# Nanobody replacements against an IraD/Gp25-like domain-containing protein

The target was an IraD/Gp25-like domain-containing protein, or possibly one domain of it.

Target sequence: MLSGTNRVTGRPLSGLDHLKQSVADILNTPIGSRVIRRTYGSKLPRLIDAPWSPDLRLDVIAATGEALDRWESRIEVTRVATYHAFEDGKAQVMVDVEGNYLPTGEPIKLEGIKIL

Starting nanobody, numbered sequentially along the chain: EVQLVESGGGLVQPGGSLRLSCAASGRTSNIYVMAWYRQAPGKGRELVAGITKNKLEVYADSVKGRFTISRDNAKNTLYLQMNSLRPEDTAVYYCAARDRSSGGSLGSGGLDFDYWGQGTLVTVSS

Predicted starting complex, target first:
């Protein structure tokens, strides 16, 4: 058994992997799509059909910040970036999230989150 | 409702600086996004910079590195620090604000701003 401070959730690296999965799930779940907790998720899935523009980038960043403030308490978000990546011949909206990981107090980056 | 009043516009030489302010009054506590737009003669209105209540920022590519948006949530005031001004920055600058969607309404208030100021003219000219 590891001494005193460790949890079933595992090592710090495992905790960040779990955090990234949680963030991706929140951002890719359309609000209203769950039977339980119908406010869970984000506005992002409904936004990404719009033309790429500075206005869309603002909306993406705002929706990301709002959703994570509500649903992911382990991160205090300090920066959000959004960009296109091209995969299989089509544009893919990507989000990078930076913030403070509150369980350790350390800054973190969650990069390359695809918005489906 | 919410009123937005811009100030700080004026005439400035290329390479100069201006600081725009936008005071919000009568506002509800639900204003989540504020932004600066500009409209040059003969052109459409374009986003310059935006900022969320928790200080997440976006800039148009043409102003990134030269302009800084900020907000003071206690004073309900939005700012735009404009440095290294160029003649192509000449425009009427508008403050805009958007409410957070109501708890029961999905998708409302997403892409449009609810409140607009009257505009303040910035002229960059020798």
């Amino acid at each position: 058994m590891l001494s005193g401070t460790n949890r079933v959730t595992g090592r710090p690296l495992s905790g960040l992997d779990h955090l990234k999965q949680s963030v991706a799930d929140i951002l890719n779940t359309p609000i209203g799509s769950r039977v339980i907790r119908r406010t869970y998720g984000s506005k992002l899935p409904r936004l990404i059909d719009a033309p790429w523009s500075p206005d869309l980038r603002l909306d993406v960043i705002a929706a990301t910040g709002e959703a994570l403030d509500r649903w992911e308490s382990r991160i205090e978000v300090t920066r959000v970036a959004t960009y296109h990546a091209f995969e299989d011949g089509k544009a893919q909206v990507m989000v990078d999230v930076e913030g403070n990981y509150l369980p350790t107090g350390e800054p973190i980056k969650l990069e390359g989150i695809k918005i489906l | 409702e919410v009123q937005l009043v811009e100030s700080g516009g004026g005439l400035v030489q290329p390479g100069g600086s201006l600081r725009l302010s936008c005071a919000a009054s009568g506002r509800t506590s639900n204003i989540y996004v504020m932004a600066w737009y500009r409209q040059a003669p003969g052109k459409g209105r374009e986003l310059v910079a935006g900022i969320t209540k928790n200080k997440l920022e976006v800039y148009a590519d043409s102003v990134k590195g030269r302009f800084t948006i900020s907000r003071d949530n206690a004073k309900n005031t939005l700012y735009l620090q404009m440095n290294s001004l160029r003649p192509e920055d000449t425009a009427v600058y508008y403050c805009a604000a958007r409410d957070r969607s109501s708890g029961g309404s999905l998708g409302s208030g997403g892409l449009d701003f609810d409140y607009w100021g009257q505009g303040t003219l910035v002229t960059v000219s020798s």

All structures and outcomes here came from computational prediction, not from measurement.

## 1. Leu106Tyr

Leu106Tyr, in the binder's CDR3, was predicted to leave binding about the same. The leucine had only grazed target Ile31, Gly32 and Arg46, whereas the tyrosine rested against Arg46. That closer contact brought no evident benefit, and the starting design remained the current lead.

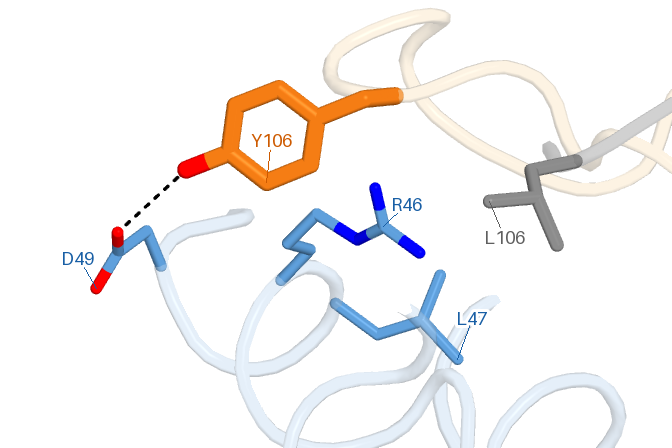
Leu106Tyr near target Arg46, Leu47 and Asp49, with the old binder laid onto the new pose, the old side chain gray, the new one orange and target residues blue. Only one of the repeated predictions is pictured each time, with dashes for its possible hydrogen bonds; the description keeps to bonds found in a majority of the models.

## 2. Thr52Leu

The CDR2 replacement Thr52Leu was computed to be unfavorable. Threonine had sat against target Ala62, and leucine reached Gly65 as well. However, the binder shifted: its Tyr32 lost both the contact with target Ala62 and the hydrogen bond to the Glu66 backbone, and its Val33 left target Leu58. Leucine was probably too bulky to lie this close to the helix.

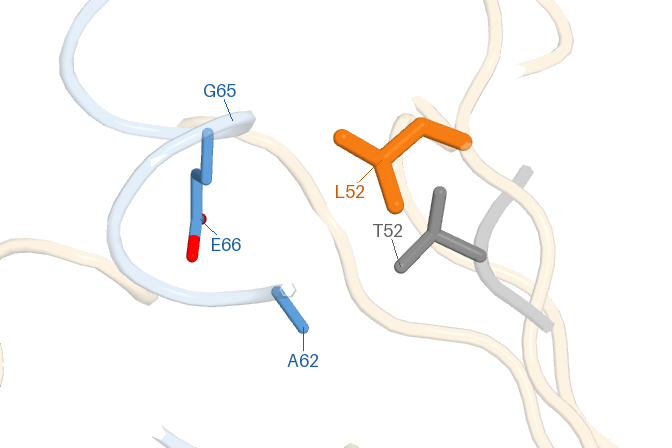
Thr52Leu with target Ala62, Gly65 and Glu66.

## 3. Leu111Tyr

Predicted binding held steady with Leu111Tyr in CDR3. Both side chains lay against target Asp59, so the aromatic ring and hydroxyl apparently added nothing useful. The current lead kept its leucine.

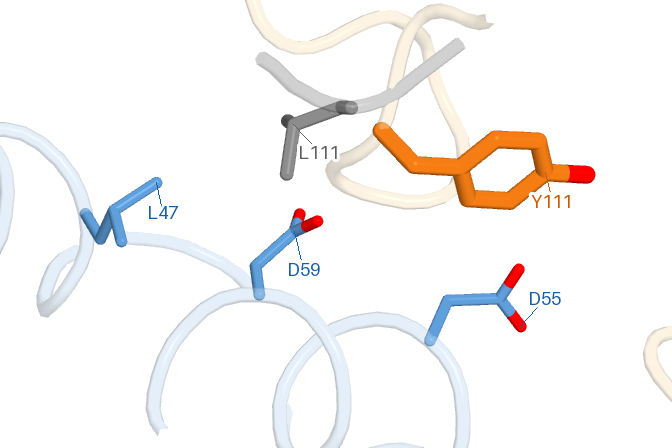
Leu111Tyr with target Leu47, Asp55 and Asp59.

## 4. Asn54Leu/Arg100Tyr

Asn54Leu/Arg100Tyr, in CDR2 and CDR3 respectively, was computed to be neutral and was not kept. Binder Asn54 had only brushed target Asp69, while leucine packed against Gly65 and Asp69. Tyr100 preserved the arginine's packing with target Glu66 but exchanged its salt bridge for a hydrogen bond. Either both changes mattered little or their effects cancelled.

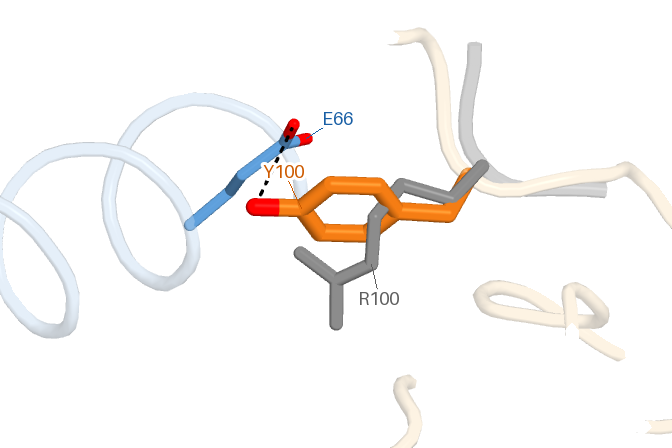
Arg100Tyr with target Glu66.

## 5. Ala35Asp/Arg98Leu

Together, Ala35Asp/Arg98Leu were predicted to destabilize the complex severely. In the current lead, Ala35 of CDR1 lightly touched target Leu58, and Arg98 of CDR3 formed a salt bridge with target Asp59. The variant could not be placed reliably. Putting a carboxylate beside a leucine and removing a charge pair were both plausible costs, but their shares could not be separated.

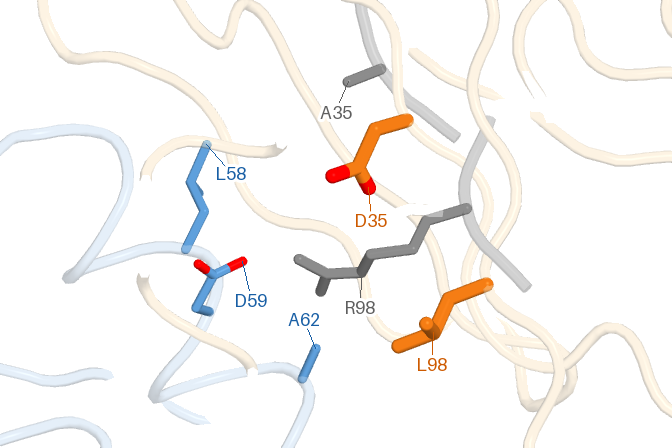
Ala35Asp/Arg98Leu with target Leu58, Asp59 and Ala62.

## 6. Leu111Val

Shortening a CDR3 side chain with Leu111Val made no appreciable difference to predicted binding. Valine kept the contact with target Asp59 and also met Asp55. With leucine, tyrosine and valine faring alike, this position seemed tolerant of size, and the current lead stood.

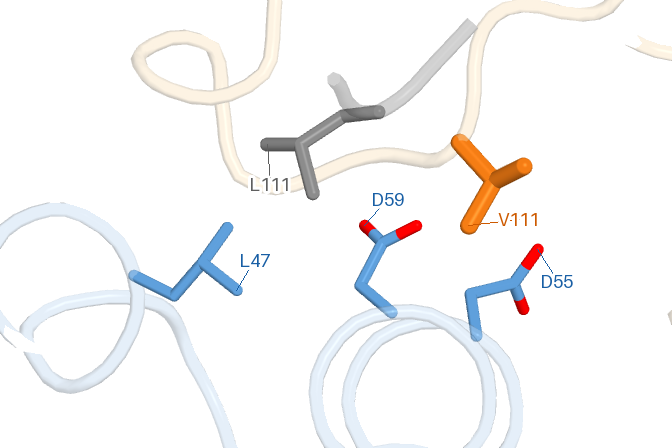
Leu111Val with target Leu47, Asp55 and Asp59.

## 7. Gly50Tyr

Gly50Tyr in CDR2 was computed to be highly unfavorable. The glycine had been just within reach of target Leu58, and the variant gave no trustworthy binding geometry. Having no side chain, glycine may have left a hollow for the target's leucine, which a tyrosine ring would have filled.

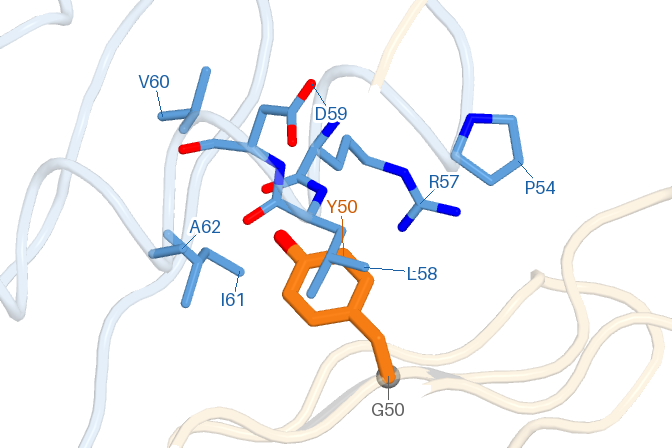
Gly50Tyr, with the variant laid onto the earlier design's pose, among target residues including Pro54, Arg57, Leu58 and Ile61.

## 8. Val58Lys/Leu106Tyr

The pair Val58Lys/Leu106Tyr was predicted to impair binding greatly. Binder Val58, in CDR2, had nestled against target Arg57, Leu58 and Ile61, while binder Leu106 had made only glancing contacts. The new placement was too uncertain to interpret. Since Leu106Tyr alone had been neutral, lysine was the likelier cause, bringing a positive charge to a hydrophobic patch beside an arginine.

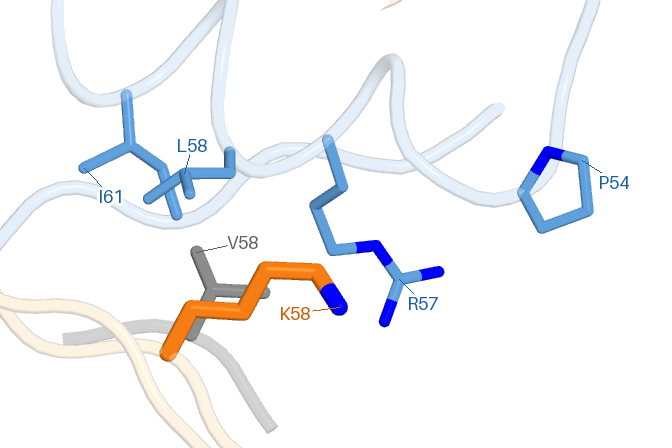
Val58Lys with target Pro54, Arg57, Leu58 and Ile61.

## 9. Val58Lys/Ser101Gly

Val58Lys/Ser101Gly was predicted to diminish binding sharply, again with no dependable pose. Besides losing the valine, the binder gave up the CDR3 serine hydroxyl that had hydrogen-bonded to target Lys43. Ser101Gly was not tested alone, but the lysine shared with the previous variant offered the simplest explanation for both results.

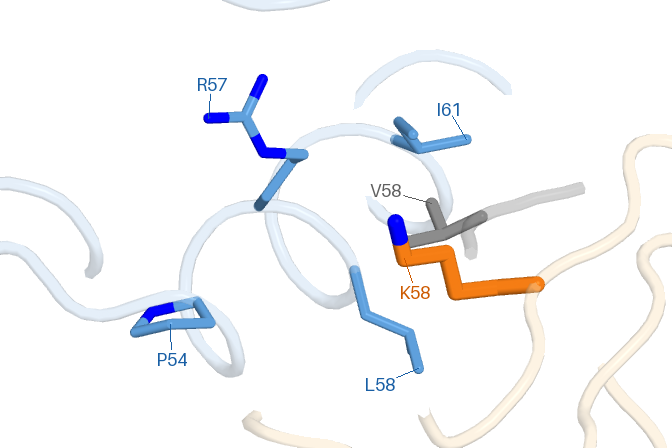
Val58Lys in this variant, with target Pro54, Arg57, Leu58 and Ile61.

## 10. Gly50Ile

With Gly50Ile in CDR2, the complex was predicted to be strongly destabilized. Glycine's faint contact with target Leu58 gave way to a model with no reliable orientation. An aliphatic side chain thus fared as poorly as an aromatic one, suggesting that the spot needed empty space more than hydrophobic surface.

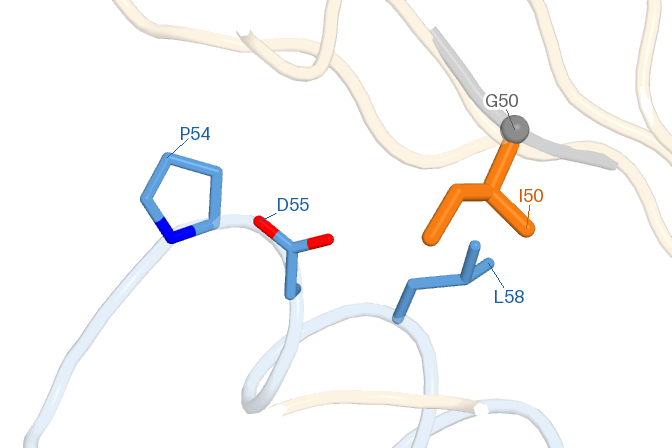
Gly50Ile, with the variant laid onto the earlier design's pose, near target Pro54, Asp55 and Leu58.

## 11. Gly103Asp

Gly103Asp in CDR3 was predicted to improve binding, and this variant became the current lead. Glycine had made no consistent contact, whereas aspartate lightly touched target Ile31, Thr39 and Arg70. Attraction to the positive Arg70, or a less flexible loop, may have helped, though such slight contacts did not settle the reason.

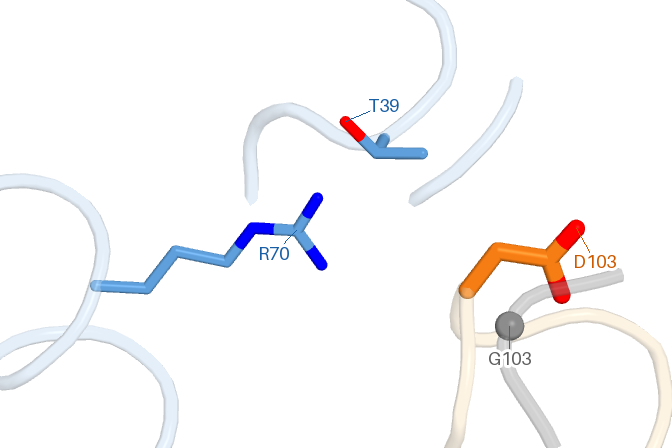
Gly103Asp with target Thr39 and Arg70.

## 12. Asn54Arg/Gly109Ala

Added to the current lead, Asn54Arg/Gly109Ala left computed binding essentially unchanged. In CDR2, Asn54 had skimmed target Val77, while arginine lay against Asp69 and formed a salt bridge with it. Binder Leu56 also gained contact with target Thr78, but Ala109 in CDR3 lost the glycine's light touch on target Asp59. The salt bridge may only have repaid the cost of stripping water from its charges. Neither replacement was kept.

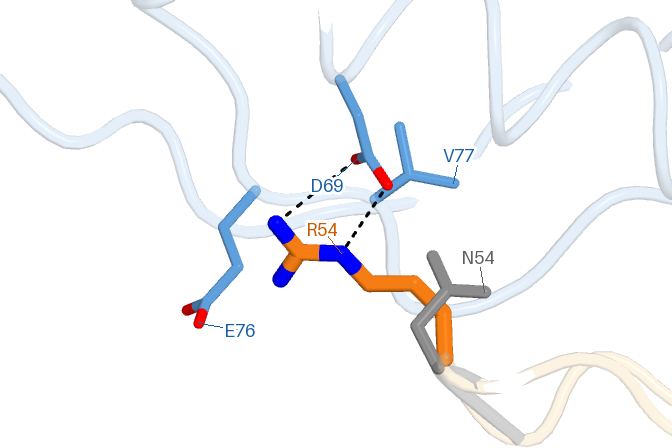
Asn54Arg with target Asp69, Glu76 and Val77.

## 13. Val33Ile

The CDR1 replacement Val33Ile was predicted to impair binding. Isoleucine kept valine's contact with target Leu58 and extended to Ala62, and binder Leu56 picked up target Thr78. However, the backbone hydrogen bond from binder Ser101 to target Glu66 disappeared. The extra carbon may have crowded an already snug fit.

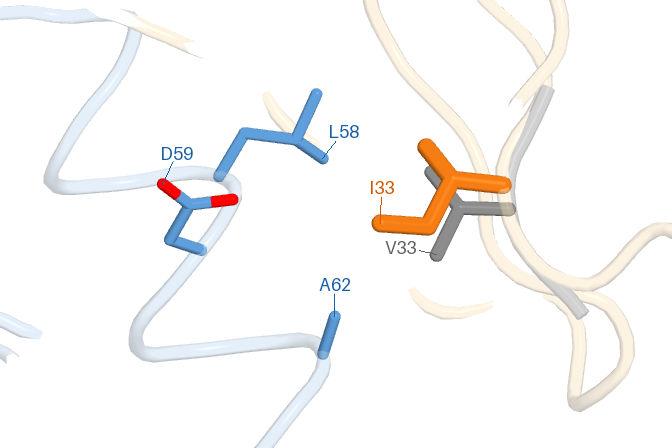
Val33Ile with target Leu58, Asp59 and Ala62.

## 14. Asn54Leu

On its own, Asn54Leu in CDR2 was computed to be neutral and was not carried forward. Leucine traded a marginal contact with target Val77 for packing against Gly65 and Asp69. Binder Ser101 again lost its backbone hydrogen bond to target Glu66, so that loss alone probably did not explain the Val33Ile result.

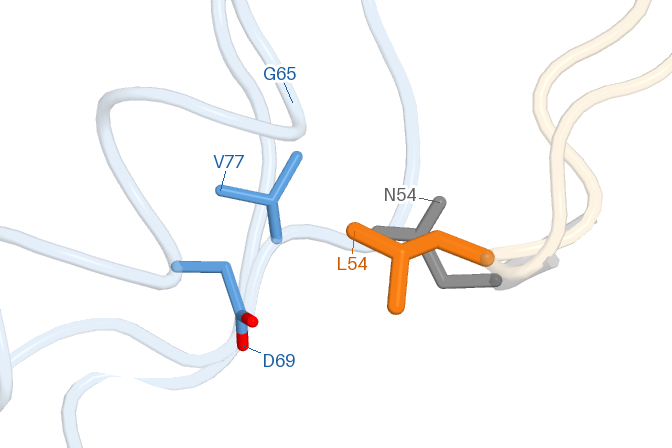
Asn54Leu with target Gly65, Asp69 and Val77.

## 15. Ala35Gln

Ala35Gln in CDR1 was predicted to diminish binding. Glutamine pressed against target Leu58, which alanine had scarcely reached. Elsewhere, binder Asn54 gained a hydrogen bond to target Asp69, and binder Arg100 a salt bridge to target Glu66. In exchange, binder Tyr32 and Ser101 lost backbone-mediated hydrogen bonds with Glu66, and binder Asp61 lost its salt bridge to target Arg57. A longer, polar side chain beside the target's leucine likely disturbed the surrounding fit.

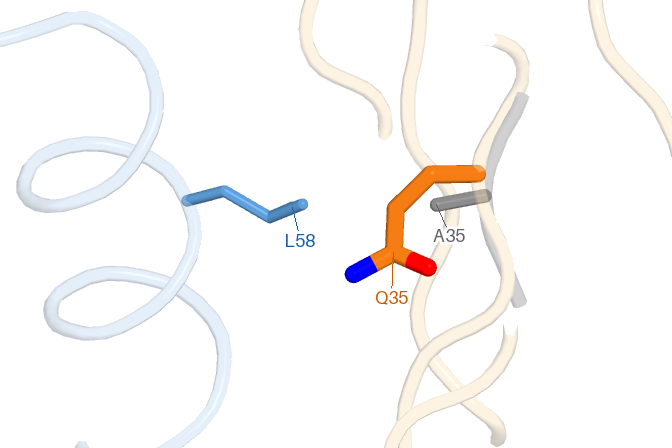
Ala35Gln with target Leu58.

## 16. Leu106Gln/Phe113Thr

The CDR3 pair Leu106Gln/Phe113Thr was computed to be very unfavorable. In the current lead, Leu106 had grazed target Arg46 and Phe113 had grazed target Leu58; neither new residue held a stable contact. The binder moved, its Leu56 gaining target Thr78 and its Ser101 losing the backbone hydrogen bond to target Glu66. The hydrophobic residues may have supported the loop's shape, but neither replacement was tested separately.

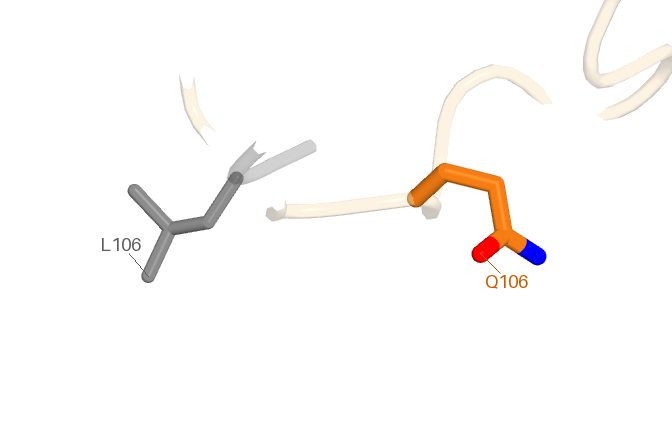
Leu106Gln, with the old binder laid onto the new pose and no target residue close enough to draw.

## 17. Val58Leu/Gly107Tyr

Val58Leu/Gly107Tyr was predicted to boost binding, and both replacements entered the current lead. Like valine, the new CDR2 leucine packed against target Arg57, Leu58 and Ile61. In CDR3, Tyr107 had no persistent contact, where glycine had brushed target Arg46.

Elsewhere, binder Leu56 gained packing with target Thr78, binder Ser101 a hydrogen bond to target Glu66, and binder Asp103 a salt bridge with target Arg70. Binder Tyr59 lost its backbone hydrogen bond to target Arg57. Leucine may have filled the hydrophobic patch better, or tyrosine may have reshaped the loop, so the credit belonged to the pair.

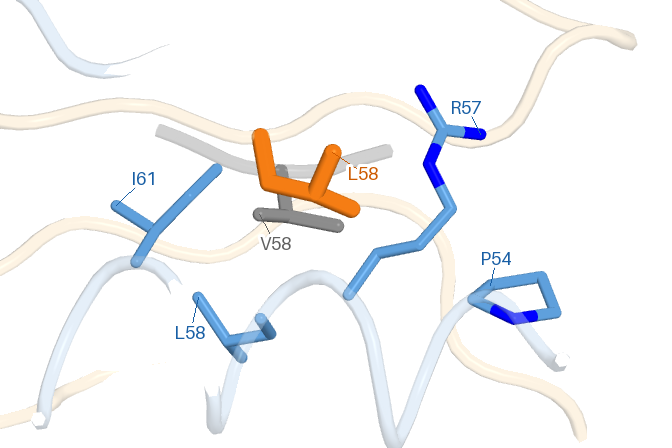
Val58Leu with target Pro54, Arg57, Leu58 and Ile61.

## The final design and what the predictions favored

The best design overall carried Val58Leu/Gly103Asp/Gly107Tyr. It was computed to be far more favorable than the start, with a confidently modelled interface.

Final sequence: EVQLVESGGGLVQPGGSLRLSCAASGRTSNIYVMAWYRQAPGKGRELVAGITKNKLELYADSVKGRFTISRDNAKNTLYLQMNSLRPEDTAVYYCAARDRSSDGSLYSGGLDFDYWGQGTLVTVSS

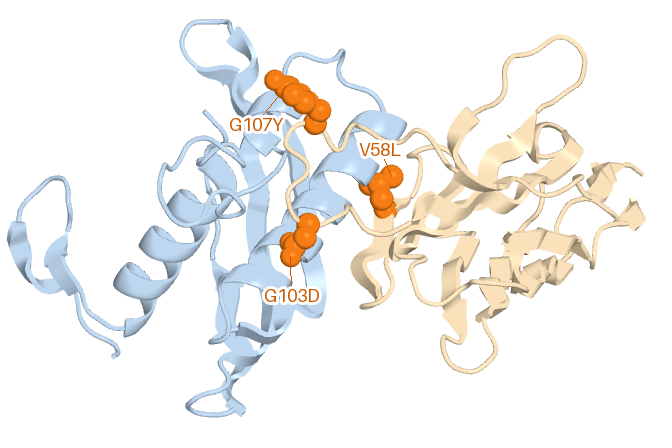
The whole final complex, with the target pale blue, the binder pale orange and the side chains of Val58Leu/Gly103Asp/Gly107Tyr as orange spheres.

The predictions favored a close-fitting, largely hydrophobic surface around target Leu58, Ile61 and Ala62. Binder Tyr32, Val33, Leu47, Thr52 and Leu58 supplied it, and binder Leu56 extended it to the target strand from Val77 to Val80.

Complementary polar groups surrounded this core. Binder Asp61, Arg98 and Asp103 paired with target Arg57, Asp59 and Arg70, respectively. Binder Tyr37 hydrogen-bonded to target Asp55, and binder Ser101 to target Lys43 and Glu66. Binder positions 54 and 111 accepted varied side chains without predicted gain.

Near the core, the models preferred the binder's smaller residues: glycine at 50, alanine at 35, valine at 33 and threonine at 52. They argued against extra bulk at those positions and, from paired replacements only, against lysine at 58, Ala35Asp with Arg98Leu, and making both Leu106 and Phe113 polar.